# Mutational analysis of a minibinder against a Fido domain protein

Target, a Fido domain-containing protein from Isoptericola: MTAAVEYLRLTEVFAIIEYHRWEVRDVGLLDQTVQRPQAVVFGTELYPHLHAKAAALMDSFNRLHPLQDGNKRLSWLAVVIFYRKNGVRLVANVDDAEAFVMGVASDHRPLEDMASWFADHADPKV

Starting design, a 90-residue minibinder: MSSSDYFESVDTPEERELAEKIVELLKKLLERNPGFVERLRKDPENRHIADMLKAMAKFLGGNAVEFALAMFSEEDLRKMYRKLKEEEEQ

Co-folded model of the target and the binder:
Amino acid sequence: MTAAVEYLRLTEVFAIIEYHRWEVRDVGLLDQTVQRPQAVVFGTELYPHLHAKAAALMDSFNRLHPLQDGNKRLSWLAVVIFYRKNGVRLVANVDDAEAFVMGVASDHRPLEDMASWFADHADPKV
Amino acid sequence: MSSSDYFESVDTPEERELAEKIVELLKKLLERNPGFVERLRKDPENRHIADMLKAMAKFLGGNAVEFALAMFSEEDLRKMYRKLKEEEEQ
Repeated sequence: MTAAVEYLRLTEVFAIIEYHRWEVRDVGLLDQTVQRPQAVVFGTELYPHLHAKAAALMDSFNRLHPLQDGNKRLSWLAVVIFYRKNGVRLVANVDDAEAFVMGVASDHRPLEDMASWFADHADPKV
Repeated sequence: MSSSDYFESVDTPEERELAEKIVELLKKLLERNPGFVERLRKDPENRHIADMLKAMAKFLGGNAVEFALAMFSEEDLRKMYRKLKEEEEQ
């Protein structure tokens, strides 16, 4: 029996947005972004592993652009908080984290590659 | 600033203990004086700290420690704690 995943809630994301004074462009897209990690199709989770869920979350922020500005920064913060809610910490130096986020935003990286990066930088390993 | 500094979401025991103290103290002070964060915010010198405490208050229902550790530097956590202690002591 796998442990239940704790998901980021829309109210938590709004708290982050309000603190940074970011502006929401499309609330529906924001909700879709926040919900993507727990998507189910025909009774099966679309993203069955913790790192795949994190990748989906970050990818959705950077593809859907629910904010006027700050989507990259929010995508990183959202993933960090998502991991912490599940007992996992991301460990990376600033330059590596920045390069990764910038690459995701610009290069349409495959979700598998994103999930692999998260797995390499997660503590503990799951 | 050295480029060798890690961008870490990893908390230290010391940072976690600090975040826990902030959460406990914030809960206590909000119960005692619900408007204190807004009062602090009226003073421009305290605006940043007040904004951090306002954000923290949104998480007091469950994940406030994790939110604090994810969102704020150790320096900011220390500033929040000092201000909360000042408020507690009047």

The site is largely helical, with a hydrophobic surface (target I16, Y19, W76, L77, V80, I81 and V94) among charged residues. Initially, binder F7 lies against target W76, V94 and A97, while binder M52, A55, M71 and F72 gather around target Y19. Salt bridges link binder D11 to target R84 and R89, D51 to R21, K58 to E18, and E66 to R84.

All structures and binding effects here are computed estimates that await experimental testing. Mutations always refer to the binder.

## Variant 1

Grafting Y6→F/A70→M onto the starting design loosens its predicted grip on the target. Y6, in helix 1, has no stable contact, whereas A70, in helix 5, rests against target I81. Methionine may crowd that spot, but the variant cannot be placed reliably on the target, so the cause is uncertain.

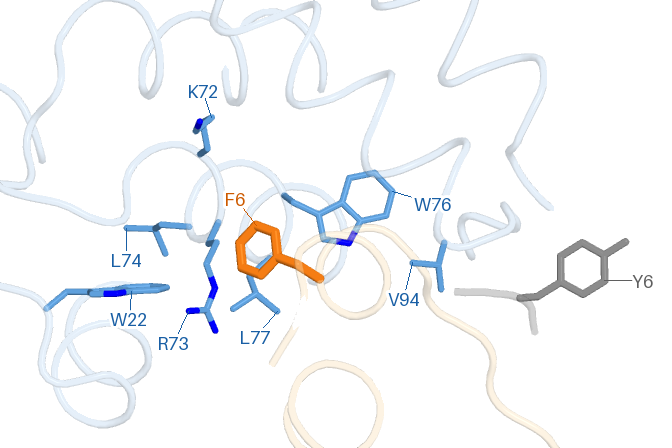
Y6→F overlaid on the earlier pose near target R73, W76 and L77, with the old side chain gray, the new one orange and target residues blue. These views use one predicted model apiece and draw its polar contacts as dashes; only those that persist from model to model count as bonds in the text.

## Variant 2

After A55→H/K58→R/E66→D, the binder is expected to bind more loosely. Originally A55 meets target Y19, and K58 and E66 pair with target E18 and R84. No dependable bound structure emerges. Both charges are preserved, so altered reach or the bulk of histidine may be responsible.

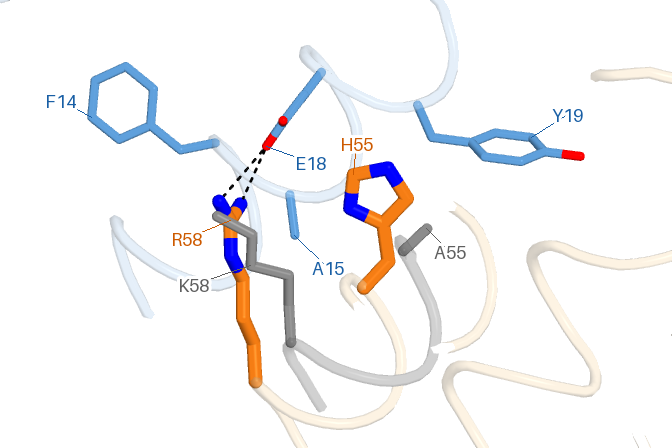
K58→R and A55→H beside target A15, E18 and Y19.

## Variant 3

E66→D/F67→N/F72→L makes the modelled binding worse. In the starting design, E66 pairs with target R84, F67 grazes target I16 and I81, and F72 leans on target Y19. The new contacts are unresolved, but shortening the acid and removing two rings could disturb packing around helix 5.

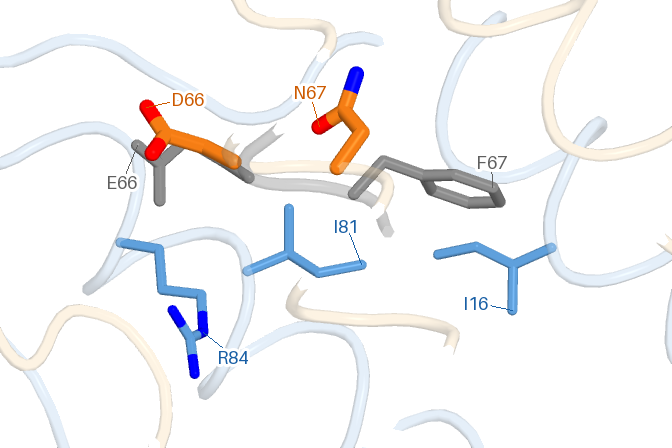
E66→D and F67→N overlaid on the earlier pose, with target I16, I81 and R84.

## Variant 4

Compared with the starting design, the binder carrying N63→A/M71→Y shows a predicted loss of affinity. Alanine cannot reproduce the hydrogen bond from loop residue N63 to target E12. A rigid tyrosine may also fit poorly where flexible M71 nestles among target I16, Y19 and L77. No reliable complex is available to check either explanation.

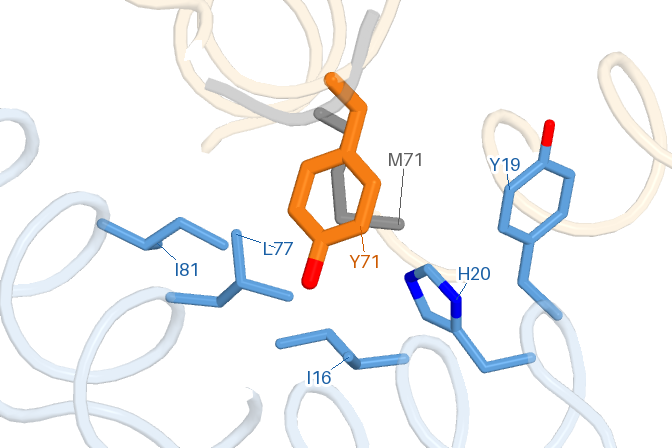
M71→Y among target I16, Y19, H20 and L77.

## Variant 5

Y6→Q/D51→Q/N63→R is predicted to reduce binding. It replaces the partners of target R21 (D51) and E12 (N63), along with the unengaged Y6. Arginine at position 63 might be repelled by nearby target K85, although the binding geometry is too uncertain to single out a mutation.

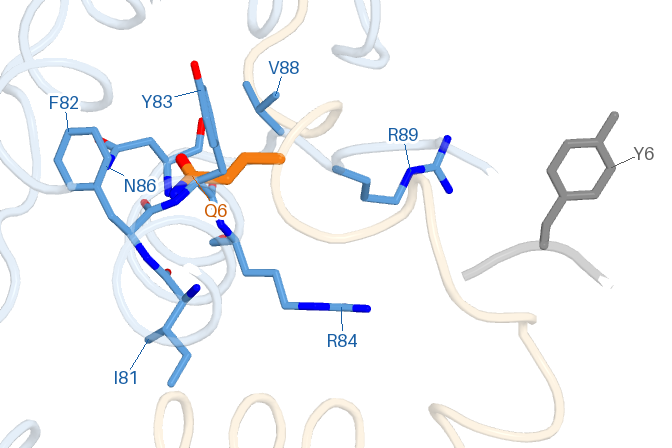
Y6→Q overlaid on the earlier pose, with target Y83, R84 and R89.

## Variant 6

The Y6→F/M52→F variant is computed to associate less readily than the starting design. Y6 has no steady contact to lose, while M52, in helix 4, presses against target Y19. A stiff ring may suit that space less well than methionine, but the new arrangement is undetermined.

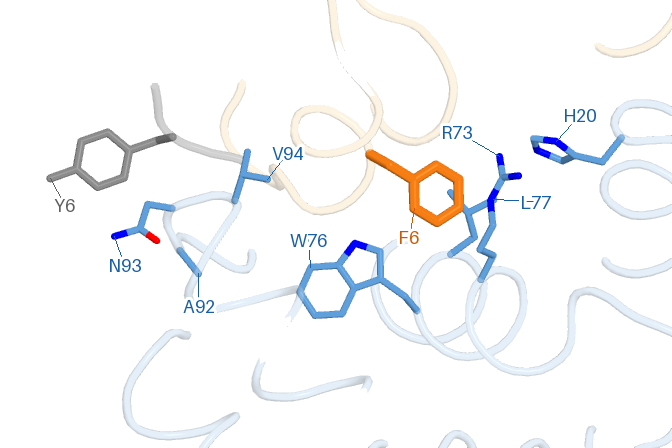
Y6→F overlaid on the earlier pose, with target H20, R73, W76 and V94.

## Variant 7

Introducing F59→Q/F72→V weakens the modelled hold on the target and leaves no convincing placement. F59 normally covers target E12 and A15, and F72 contacts target Y19. Polar glutamine and small valine both offer less hydrophobic surface, which plausibly explains the decline.

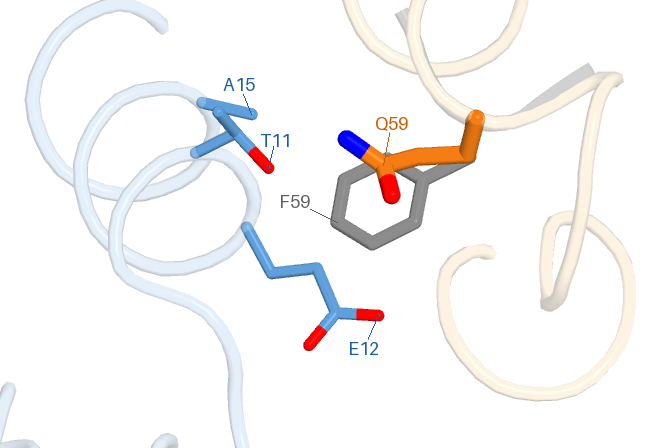
F59→Q beside target T11, E12 and A15.

## Variant 8

After M52→K/A55→K/E66→F, the binder is predicted to bind less tightly. Two nonpolar neighbours of target Y19 become charged, and the acid facing target R84 disappears. Burying lysines is generally costly and may contribute here, though the resulting interface cannot be defined.

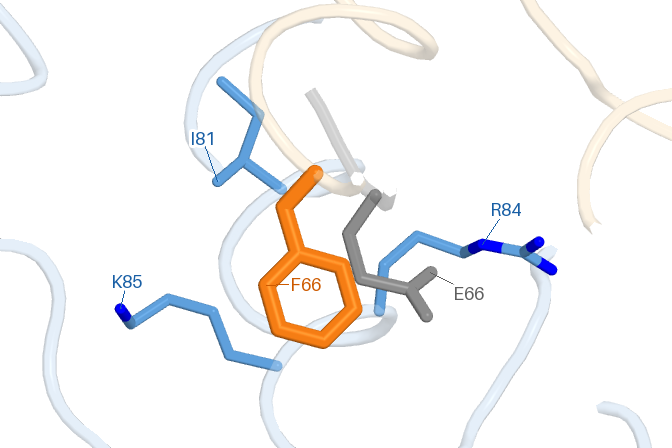
E66→F near target I81, R84 and K85.

## Variant 9

D5→S/S9→V makes essentially no difference to computed binding and is not retained. Position 5 has no lasting contact with either side chain. Loop position 9 only brushes target R84 and R89 before and after, so little of the interface seems affected.

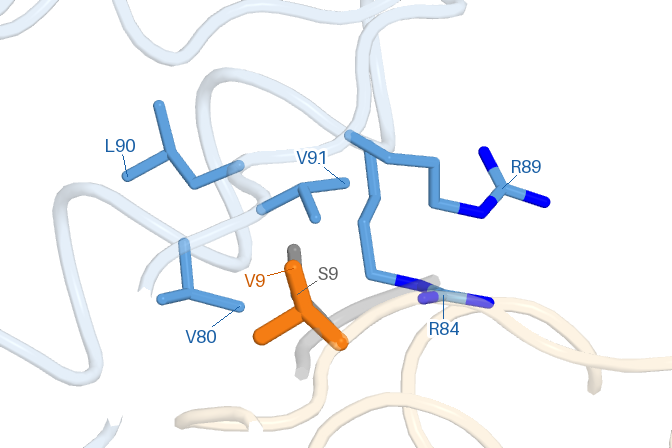
S9→V near target V80, R84, R89 and L90.

## Variant 10

Relative to the starting design, the binder carrying S9→V/M71→I shows about the same predicted affinity. V9 now settles against target W76, L90 and V91. I71 keeps target Y19 and L77 but trades I16 for H20, while binder F67 takes up I16. The added packing brings no evident benefit, and neither mutation is kept.

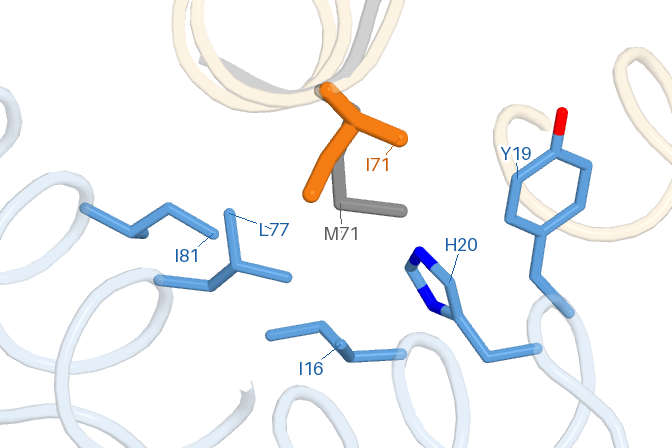
M71→I among target I16, Y19, H20 and L77.

## Variant 11

For V10→Q/D11→W/A70→Y, the prediction is reduced binding, with no trustworthy complex. V10 is peripheral, but tryptophan cannot replace the salt bridges from D11 to target R84 and R89. Tyrosine may also be too large where A70 meets target I81.

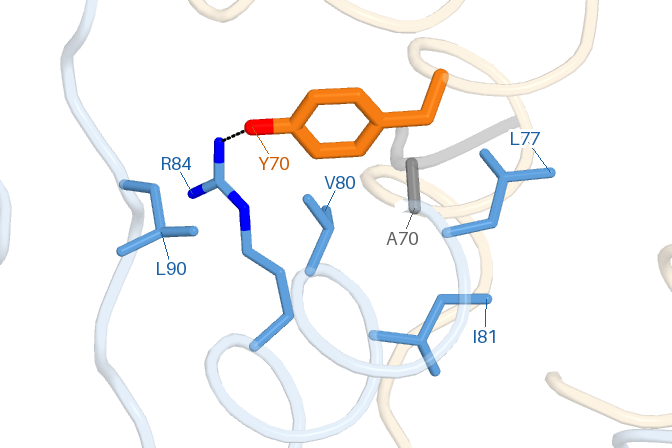
A70→Y near target L77, V80, I81 and R84.

## Variant 12

The M1→Q/F7→Y/D51→S variant is expected to associate more readily and becomes the best design so far. Position 1 remains unengaged, and Y7 keeps target V94 while losing W76 and A97. S51 exchanges the salt bridge to target R21 for contact with target Y19, and binder R41 no longer sits near R21. Relief of that like-charge repulsion may help, but the three mutations cannot be credited separately.

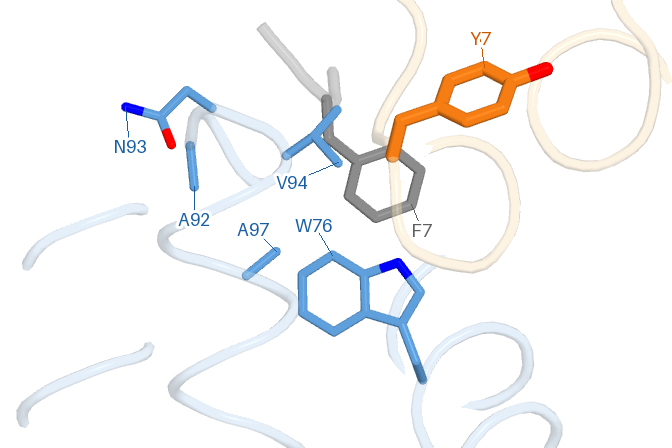
F7→Y beside target W76, V94 and A97.

## Variant 13

Adding Y6→S/E8→A/E66→D to the best design so far loosens its predicted grip. In that design, Y6 lies against target R73, W76, E98 and V101, and both E8 and E66 pair with target R84. The variant has no well-defined bound position, but lost packing and poorer charge pairing are both plausible causes.

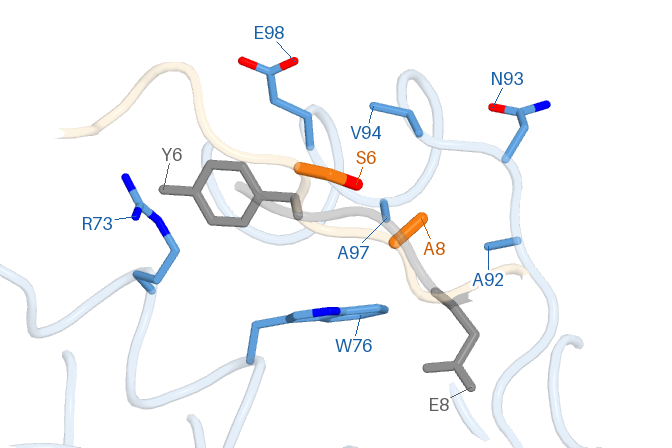
Y6→S and E8→A near target R73, W76, V94 and E98.

## Variant 14

After S3→E/K58→V, the binder is predicted to bind far more tightly than variant 12, and both mutations are carried forward. Whereas S3 only skims target V94, E3 lies along target R73 and forms a salt bridge with it. In helix 4, V58 keeps the lysine's contact with target A15 and adds E12. Binder Y7 also gains target A97, and binder F59 gains target I16. Charge pairing at one patch and compact packing at another may share the credit.

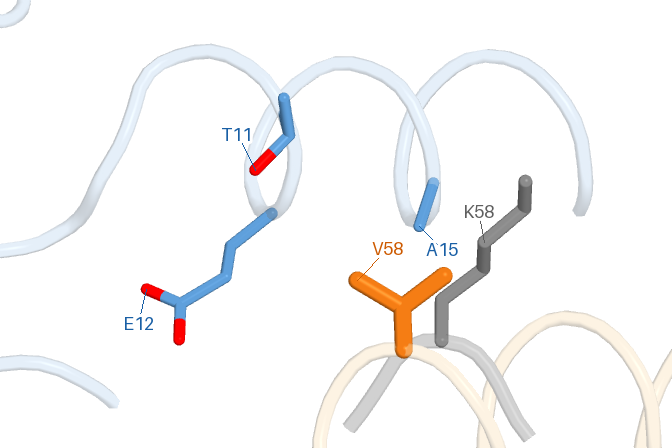
K58→V beside target T11, E12 and A15.

## Variant 15

Y6→V/E8→R/S9→Q improves computed binding over variant 14, giving a new best design so far. V6 gives up the tyrosine's contacts with target H20 and W22, adds L77, and keeps both R73 and a backbone hydrogen bond to W76. R8, like E8, rests on target V94. While S9 hardly reaches target R84, the longer Q9 lies on target V80 and hydrogen-bonds to the backbone of L90. Binder Y7 gains target R73, although binder F59 loses target I16. Together, the mutations may seat helix 1 and its following loop more snugly.

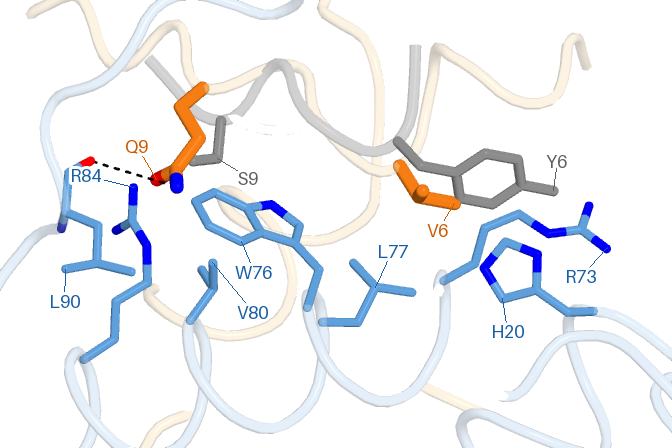
Y6→V and S9→Q with target R73, W76, L77, V80 and L90.

## Variant 16

Against the best design so far, the binder carrying V58→I/N63→A/F67→L shows a large loss of predicted affinity. I58 adds contact with target T11 and a backbone hydrogen bond to target R9. A63 still meets target K85, and L67 touches target E12 as well as I81. Binder S51 does leave target Y19, but the contacts do not readily explain so large a drop.

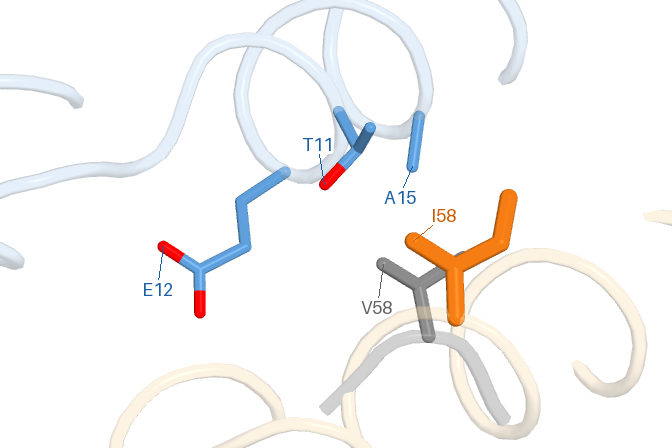
V58→I beside target T11, E12 and A15.

## Variant 17

Q9→A/M52→Q is predicted to reduce binding sharply. A9 touches target A92 but loses the V80 contact and the hydrogen bond to L90. Q52 stays on target Y19, while binder S51 and M71 separate from target Y19 and I81, respectively. The lost loop anchor, a more polar neighbour for Y19, or both could be responsible.

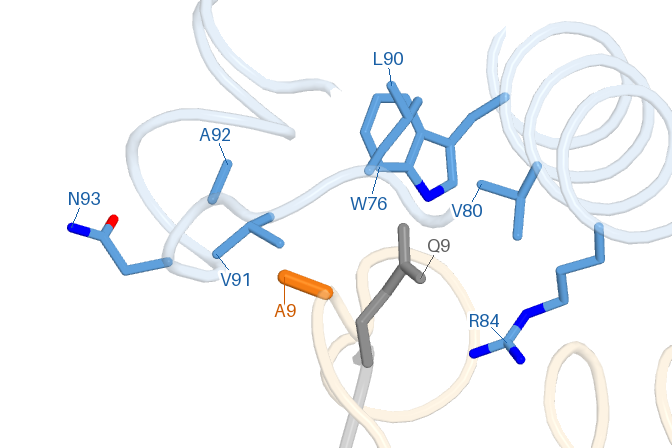
Q9→A near target V80, L90 and A92.

## Variant 18

The Q1→H/F59→H/E66→I variant is modelled as associating much less readily than the best design so far. Each position keeps its target partner (Y19, E12 and R84, respectively), but H1 loses a hydrogen bond and I66 a salt bridge. Binder S51, V58 and N63 also lose contact with target Y19, E12 and K85, respectively. This suggests that proximity alone does not replace the polar interactions.

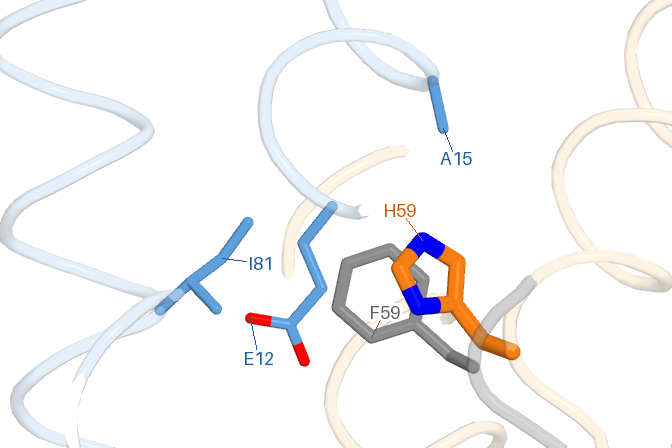
F59→H near target E12, A15 and I81.

## Variant 19

Grafting Y7→H/Q9→Y onto the best design so far greatly loosens its computed grip. Y7 spans target R73, W76, V94, A97, E98 and V101, whereas the smaller, more polar H7 makes no stable contact. Y9 packs against and hydrogen-bonds to target W76, abandoning V80 and L90. Binder V6 also loses target R73 and L77, and binder A70 loses target I81, consistent with a wider loss of fit.

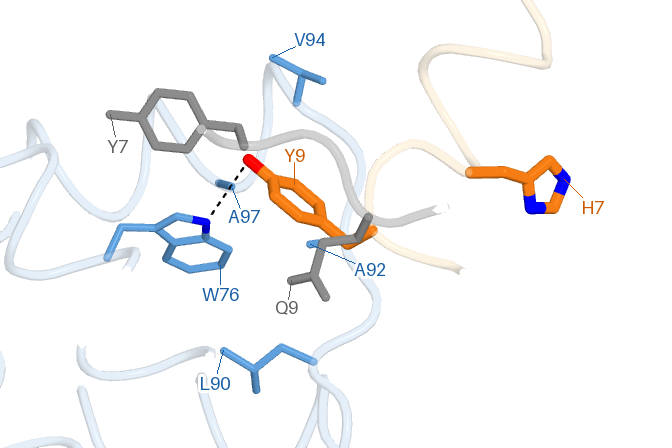
Y7→H and Q9→Y near target W76, L90, V94 and A97, with the old binder overlaid on the new pose.

## Final design

Variant 15 is the best overall, with a confidently modelled interface and far better predicted binding than the starting design. It carries M1→Q/S3→E/Y6→V/F7→Y/E8→R/S9→Q/D51→S/K58→V.

Final sequence: QSESDVYRQVDTPEERELAEKIVELLKKLLERNPGFVERLRKDPENRHIASMLKAMAVFLGGNAVEFALAMFSEEDLRKMYRKLKEEEEQ

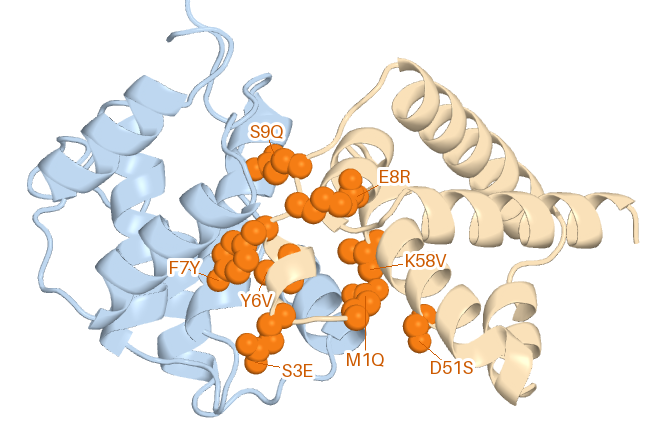
The final complex, with the target pale blue, the binder pale orange and side chains that differ from the start as orange spheres.

## What the target favors

Because mutations are tested in groups, preferences at single positions are inferences. Near the binder's N terminus, the predictions favor glutamate at 3 beside target R73, valine at 6 against target R73 and L77, and a large aromatic at 7 across the target's W76 and V94 patch. Glutamine at 9 supplies a hydrogen bond to the target backbone at L90.

Around target Y19, they favor a small serine at 51 and hydrophobic side chains at 52, 71 and 72, with isoleucine apparently tolerated at 71. Binder V58 and F59 cover the surface around target E12, and binder F67 and A70 fit against target I81. Acids at 11 and 66 complement target R84, with D11 also reaching target R89.

The predictions argue against shortening or neutralizing binder E66, enlarging A55 or A70, placing polar or charged residues at 52, and replacing the rings at 7, 59 or 67 with smaller or more polar groups.